# Refining a nanobody against a phosphopantetheine-binding protein

The target was a phosphopantetheine-binding protein from Actinomycetes.

Target sequence: MAQNTEIGENTTSSTSSPDIGARVRDVVGSLVPGGRREVETGDQLTDLGFDSLGTLELAMALETEFDLGEVPEGQAVEMATVGDIEKLVSSLIGPTAAPGPQ

Starting nanobody, numbered sequentially along the chain: QVQLQESGGGSVQAGGSLRLSCVASGSTSGILFMDWYRQAPGKQRELVAGIDGRGNTYYGDFVKGRFTISRDNAKNTVYLQMDSLKPEDTAVYYCAALAWRSGRLVEGYWGHGTQVTVSS

In silico complex, binder last:
Amino acid sequence: MAQNTEIGENTTSSTSSPDIGARVRDVVGSLVPGGRREVETGDQLTDLGFDSLGTLELAMALETEFDLGEVPEGQAVEMATVGDIEKLVSSLIGPTAAPGPQ
Amino acid sequence: QVQLQESGGGSVQAGGSLRLSCVASGSTSGILFMDWYRQAPGKQRELVAGIDGRGNTYYGDFVKGRFTISRDNAKNTVYLQMDSLKPEDTAVYYCAALAWRSGRLVEGYWGHGTQVTVSS
């Protein structure tokens, strides 16, 4: 009768391989104006309540989380959705770089 | 690398209208957001309105449809049309921009502010 059904679902990370997208969504969600919440790849930053100050804070948090030291000018794409940010961060880290602080 | 210059402030009677302008110059192709903030004496600076690179707009709760932000695609200019002004709208209004910057993701820029005074 006593059931252990809280496994897996209490572990919000369900992967053994790194998921840069999930880490990006966690950072975005932690900085949503009005309080932390879950965000999806398709969410627009303006719908989540980000203005320019909030987006600056988000960018600084992303730089820290992923140790982003330089941003090439060729990466001047729109930062309209969470997915745009996921794609940008993934391109800046590269396939051989370890995610996280370095 | 982005410079912002506000104009259009002044004094107006309650119920009146003003239109603020903010002209961006410098490296304007990388601008992602442009916002208006305001700060009254003794109060914290608060968001009034903003517009992103796709033209999506957002407003502070106190605006209640009285203000409209817009942009001129050709002039790197955003406008704040302020209608039905109240004495509580008296503040310095600041333009802000968020833009791409070489060597980091983004950077924020502020204008010098323009005074709006609404008499009862």
């Amino acid at each position: 009768m006593a059931q252990n059904t809280e496994i897996g679902e209490n572990t919000t990370s369900s992967t053994s391989s790194p998921d840069i997208g999930a880490r990006v969504r966690d950072v975005v969600g932690s900085l949503v104006p009005g309080g932390r919440r879950e965000v999806e790849t398709g969410d627009q930053l303006t719908d989540l309540g980000f203005d320019s100050l909030g987006t600056l804070e988000l960018a600084m948090a992303l730089e820290t989380e992923f140790d982003l030291g330089e941003v090439p000018e060729g990466q001047a794409v729109e930062m309209a959705t969470v997915g745009d940010i996921e794609k940008l961060v993934s391109s800046l880290i590269g396939p051989t770089a370890a995610p996280g602080p370095q | 690398q982005v410079q912002l210059q506000e104009s259009g402030g002044g004094s107006v009677q309650a119920g009146g209208s003003l239109r603020l302008s903010c002209v961006a110059s410098g490296s304007t192709s990388g601008i992602l957001f442009m916002d208006w903030y305001r700060q009254a004496p003794g109060k914290q600076r608060e968001l009034v309105a903003g517009i992103d690179g796709r033209g999506n707009t957002y407003y502070g709760d106190f605006v209640k449809g009285r203000f409209t932000i817009s942009r001129d695609n050709a002039k790197n200019t955003v406008y704040l049309q302020m209608d039905s002004l109240k004495p509580e709208d008296t503040a310095v209004y600041y333009c802000a921009a968020l833009a791409w910057r070489s060597g980091r993701l983004v950077e924020g820029y502020w204008g010098h502010g323009t005074q709006v005074t609404v008499s009862s």

All structures and binding outcomes here were predicted from modeled complexes, not measured.

## Trial 1: Y58→E

With Y58→E, the modeled complex seemed more loosely bound than the starting design, the first reference. The binder's CDR2 tyrosine had rested against target T46 and D51, and the variant could not be placed reliably. Glutamate probably both sacrificed the ring's packing and brought a negative charge near D51.

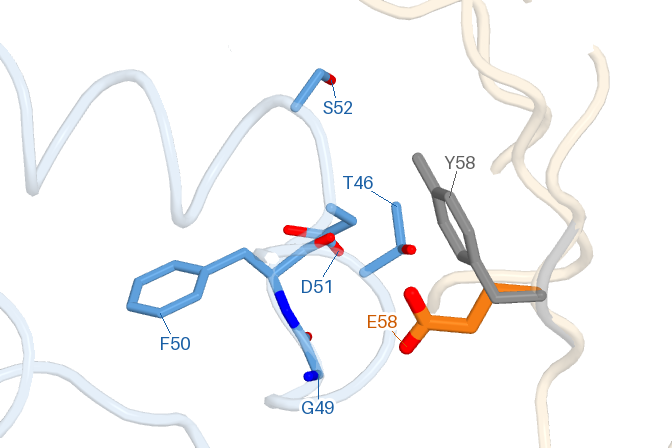
Y58→E laid onto the earlier pose near target T46 and D51, with the old side chain gray, the new one orange and target residues blue. Throughout, dashed lines are the polar contacts of just the one model drawn; the discussion ignores those that don't recur across predictions.

## Trial 2: L98→K

The predicted annotation for L98→K was affinity-reducing. In CDR3, leucine had lain against target helix residues S52, T55 and L56, whereas lysine left the binding mode uncertain. This uncharged patch likely offered little compensation for burying a charge.

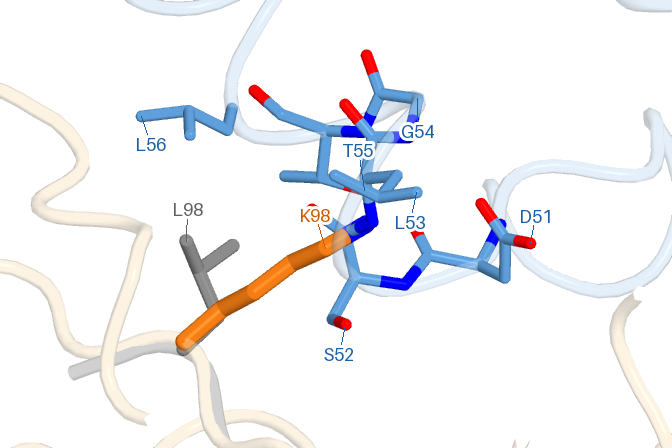
L98→K laid onto the earlier pose beside target S52, T55 and L56.

## Trial 3: I31→F/W100→F

I read I31→F/W100→F as a predicted gain for binding, and it became the reference. Binder position 31, in CDR1, made no lasting contact with either side chain. In CDR3, F100 kept tryptophan's contacts with target V71, M79 and L88 and exchanged A76 for V77. Binder F33 also reached target D51, and binder L105 reached L88. The smaller ring may have fitted this hydrophobic patch better, but neither substitution was tested alone.

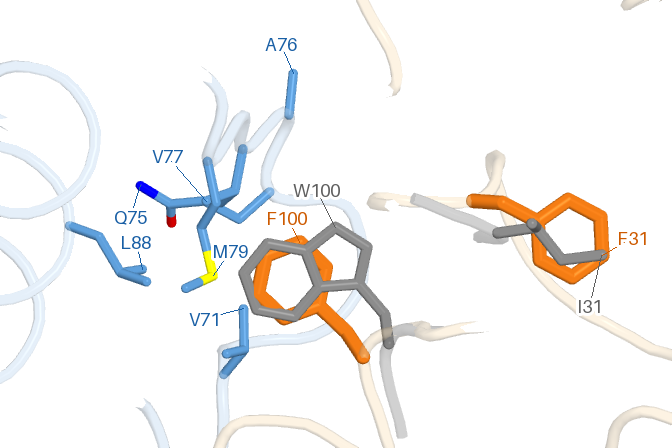
I31→F/W100→F, shown with target V71, A76, V77, M79 and L88.

## Trial 4: L32→M

With L32→M, the complex was predicted to be more loosely bound. Both side chains at this CDR1 position touched target M79, so the contacts did not explain the loss.

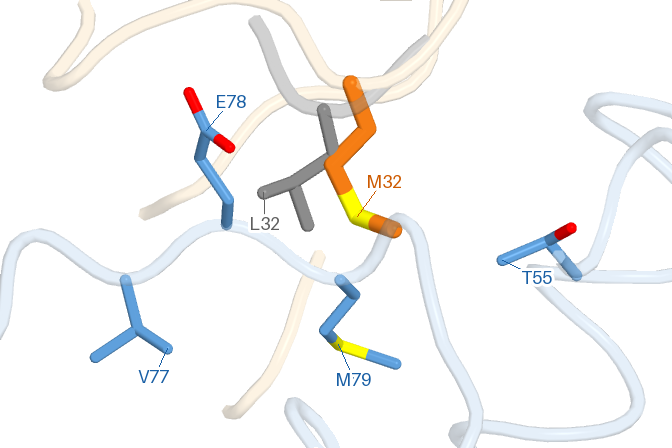
L32→M beside target V77, E78 and M79.

## Trial 5: V106→W

V106→W was annotated as strongly affinity-reducing in the prediction. The CDR3 valine had sat against target L56 and A59, and tryptophan gave no dependable pose. Its large ring was probably too bulky to lie so close to the helix.

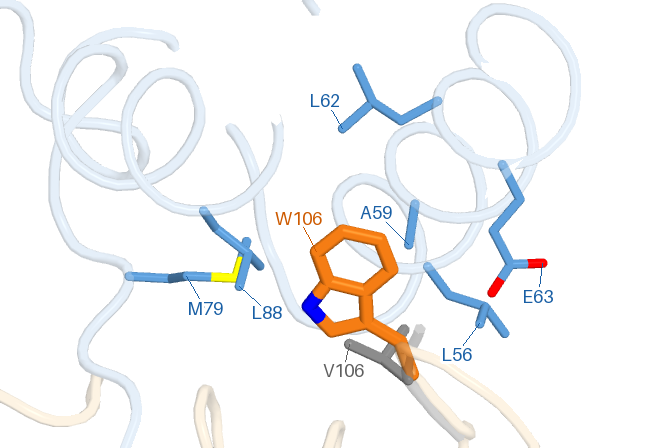
V106→W near target L56, A59 and E63.

## Trial 6: Y58→W/F100→L

As I saw it, Y58→W/F100→L was a large predicted loss for binding. Binder Y58 had covered target T46 and D51, while binder F100 had met V71, V77, M79 and L88. The variant's placement was unreliable. Crowding at 58 or underfilling at 100 could have been responsible, and the paired change could not separate them.

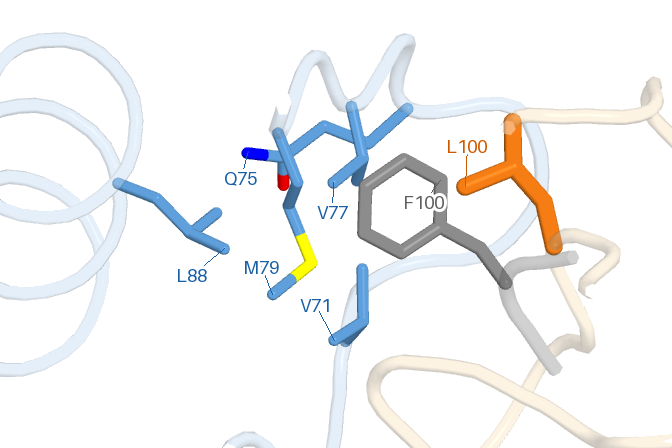
F100→L among target V71, V77, M79 and L88.

## Trial 7: G108→F

With G108→F, the modeled complex seemed more tightly bound, and it became the reference. The CDR3 glycine had only grazed target L56, but phenylalanine spread across S52, L53 and L56, plausibly burying exposed hydrophobic surface.

Binder Y58 also gained a hydrogen bond to the backbone of target S52, and binder D35 lost an unfavorable close approach to the like-charged target D51. These changes apparently outweighed lost packing between binder D35 and target S52, and between binder D52 and target T46.

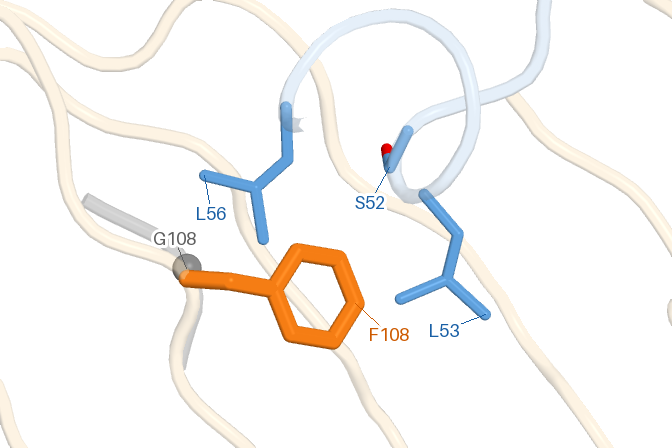
G108→F against target S52, L53 and L56.

## Trial 8: G103→R

The computed annotation for G103→R was affinity-reducing. The backbone of this CDR3 glycine had hydrogen-bonded to target E70. Arginine only brushed E70, forming no salt bridge despite the opposite charges. Binder S102 lost its own hydrogen bond to E70 and binder F100 left target V71, although binder V106 regained L56. The loop may have needed glycine's backbone freedom.

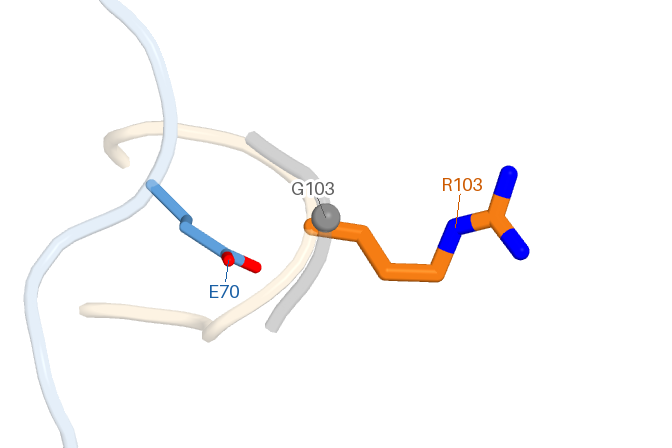
G103→R next to target E70.

## Trial 9: F33→E/D52→E

To my eye, F33→E/D52→E was a large loss for predicted binding. Binder F33, in CDR1, had leaned on target S52 and T55, while binder D52, in CDR2, had only skimmed T46 and A80. No trustworthy pose emerged. Replacing a ring with an acid near target D51 was a plausible cause, though neither substitution was isolated.

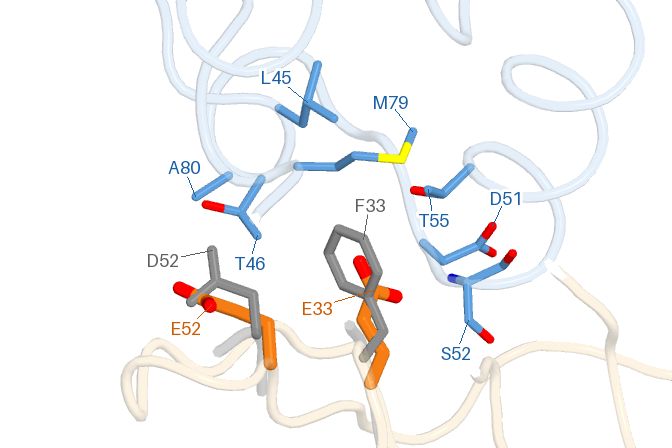
F33→E/D52→E near target T46, D51, S52, T55 and A80.

## Trial 10: V106→P

With V106→P, the complex was predicted to be more tightly bound, making it the new reference. Valine had by then touched only target A59, whereas proline met both L56 and A59. Its compact ring may have suited the helix surface while constraining CDR3.

In CDR1, binder S29 gained hydrogen bonds to the backbones of target Q75 and V77, and binder L32 reached V77. The gain came despite lost hydrogen bonds from binder S102 and G103 to target E70, and from the binder L105 backbone to E63.

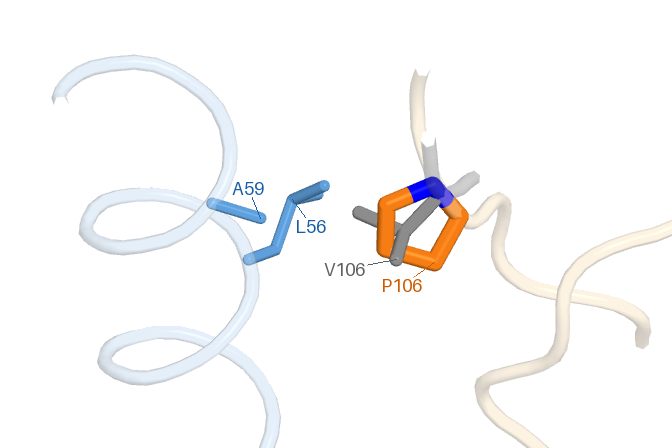
V106→P against target L56 and A59.

## Trial 11: L105→V

The predicted annotation for L105→V was affinity-neutral, so the reference stayed. The shorter CDR3 side chain kept target M60 and E63 but no longer reached A59, suggesting that this last contact contributed little.

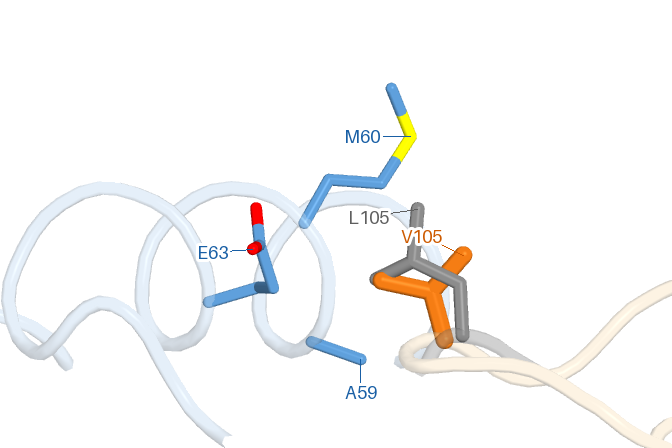
L105→V beside target A59, M60 and E63.

## Trial 12: S102→G/E107→G

I took S102→G/E107→G as a predicted gain for binding, and it became the reference. Neither original CDR3 residue had held a persistent contact. Afterward, G102 lightly touched target V71, and G107 still had no regular partner. Binder T28 gained a backbone-to-backbone hydrogen bond with target G74, and binder L98 met S52, while binder L105 and F108 lost A59 and L56, respectively.

The glycines may have let the loop settle differently, or removing an acid may have eased repulsion from this acidic target. Neither substitution could be credited alone.

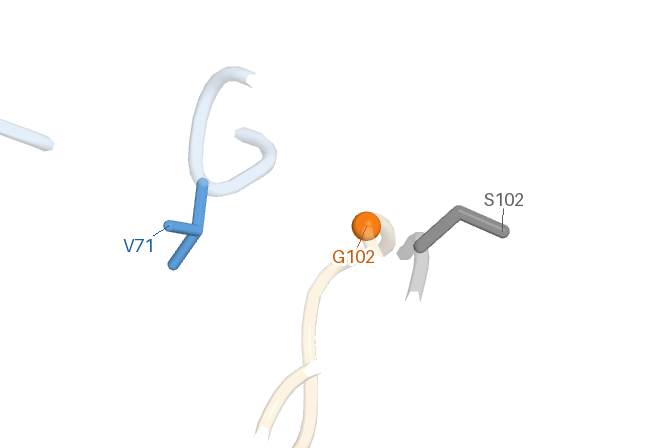
S102→G near target V71.

## Trial 13: P106→V

With P106→V, the modeled complex seemed far more loosely bound. Proline had nestled against target L56 and A59, and restoring valine left no convincing pose. Since earlier designs had accommodated valine, the loop may have come to depend on proline's rigidity after acquiring additional glycines.

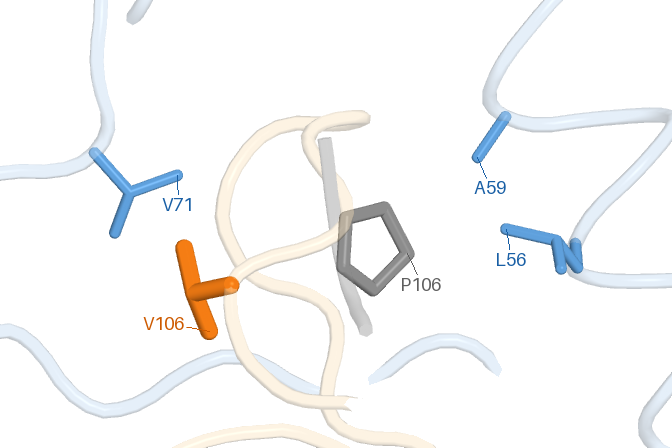
P106→V laid onto the earlier pose near target L56, A59 and V71.

## Trial 14: F108→W

F108→W earned an affinity-reducing annotation in the model. Binder F108 had contacted target L53, whereas tryptophan met S52 instead. In CDR1, T28 lost its packing with target E73 and its hydrogen bond to G74, while S29 switched its hydrogen bond from the Q75 backbone to that of G74. The larger ring may have surrendered a hydrophobic partner and shifted the binder.

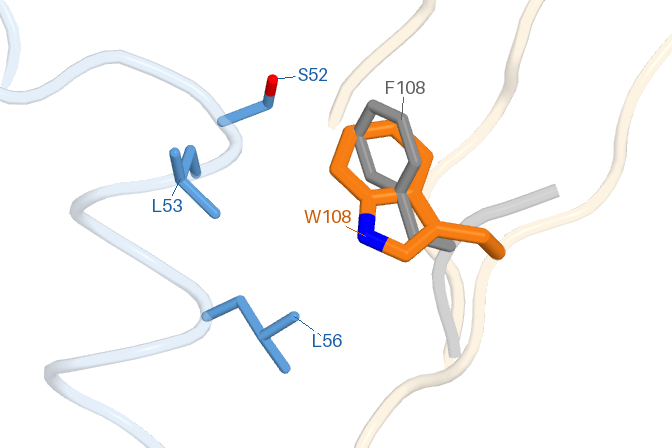
F108→W beside target S52, L53 and L56.

## Trial 15: L98→I

In my reading, L98→I was a predicted loss for binding. At this binder position, isoleucine retained target S52 and L56 but lost T55. Branching nearer the backbone probably matched the helix less well, so hydrophobicity alone seemed insufficient.

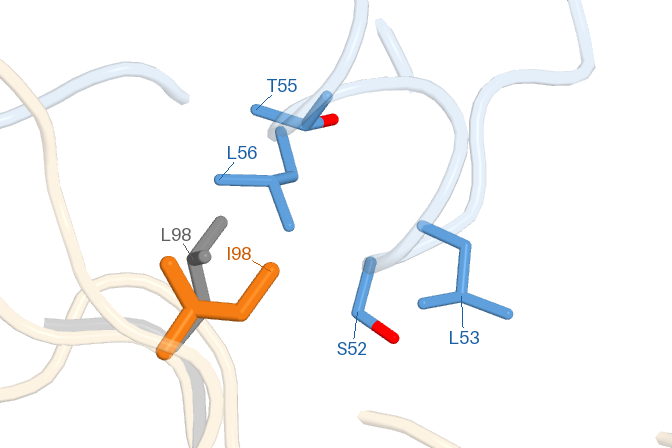
L98→I against target S52, T55 and L56.

## Trial 16: T28→K/L32→Y

With T28→K/L32→Y, the complex was predicted to be much more loosely bound. Binder T28 had rested on target E73 and hydrogen-bonded to G74 through the backbone, but lysine scarcely reached either. Tyrosine at 32 kept target V77 and M79 while losing E78.

Binder S29 lost both its packing and its backbone hydrogen bond with target V77, and binder L98 left S52. A new salt bridge between binder R54 and target E78 did not compensate. CDR1 appeared to have loosened from the target loop, though either substitution could have caused this.

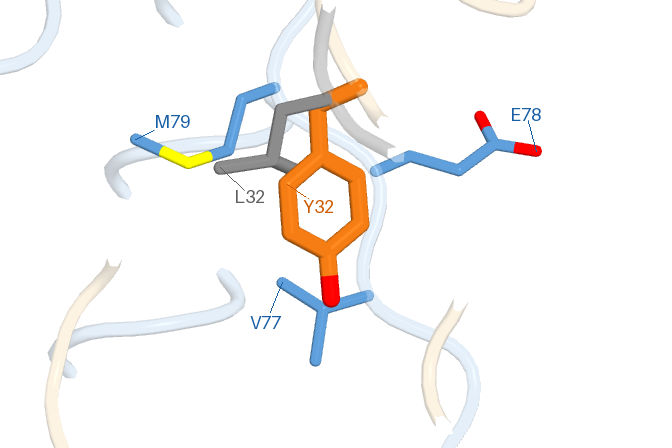
L32→Y beside target V77, E78 and M79.

## What this target wants from a binder

The best design came from trial 12 and carried I31→F, W100→F, S102→G, V106→P, E107→G and G108→F. Its interface was modeled with confidence, and its predicted binding was far better than that of the start.

Final sequence: QVQLQESGGGSVQAGGSLRLSCVASGSTSGFLFMDWYRQAPGKQRELVAGIDGRGNTYYGDFVKGRFTISRDNAKNTVYLQMDSLKPEDTAVYYCAALAFRGGRLPGFYWGHGTQVTVSS

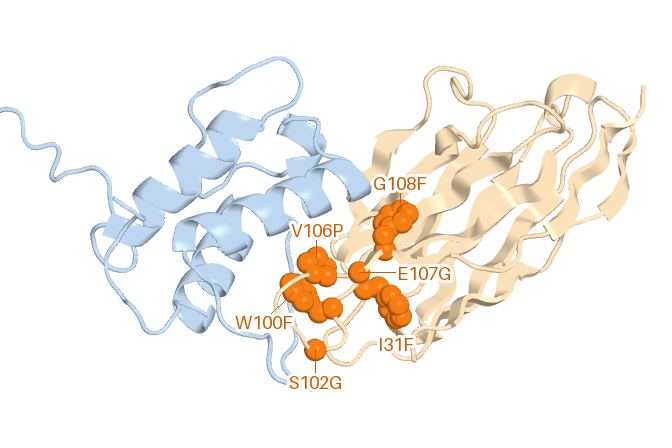
The whole final complex, with the target pale blue, the binder pale orange and side chains that differ from the start as orange spheres.

Along the target helix from S52 to E63, the predictions favored closely fitted hydrophobic side chains on the binder: leucine at 98, proline at 106 and phenylalanine at 108, with leucine or valine at 105. Binder F100 covered target V71, V77 and L88, while binder F33 and Y58 placed aromatic rings around D51 and S52. Leucine was preferred to methionine at binder position 32, beside target M79.

The favored design also held the target's loops through backbone hydrogen bonds, pairing binder T28 with G74, S29 with V77 and G103 with V71. Binder D35 and N56 hydrogen-bonded to target S52 and Q44, respectively. Binder R54 formed a salt bridge with target D84, and binder R104 did so with E63 and D67, although these four binder positions were never varied.

The predictions argued against acidic replacements for the rings near target D51, lysine or isoleucine at binder position 98, tryptophan at 106 or 108, and disturbing the CDR1 backbone contacts. Even on this acidic target, adding a positive charge did not help in any variant tried. The models favored shape fit and a CDR3 that combined glycines with proline at 106.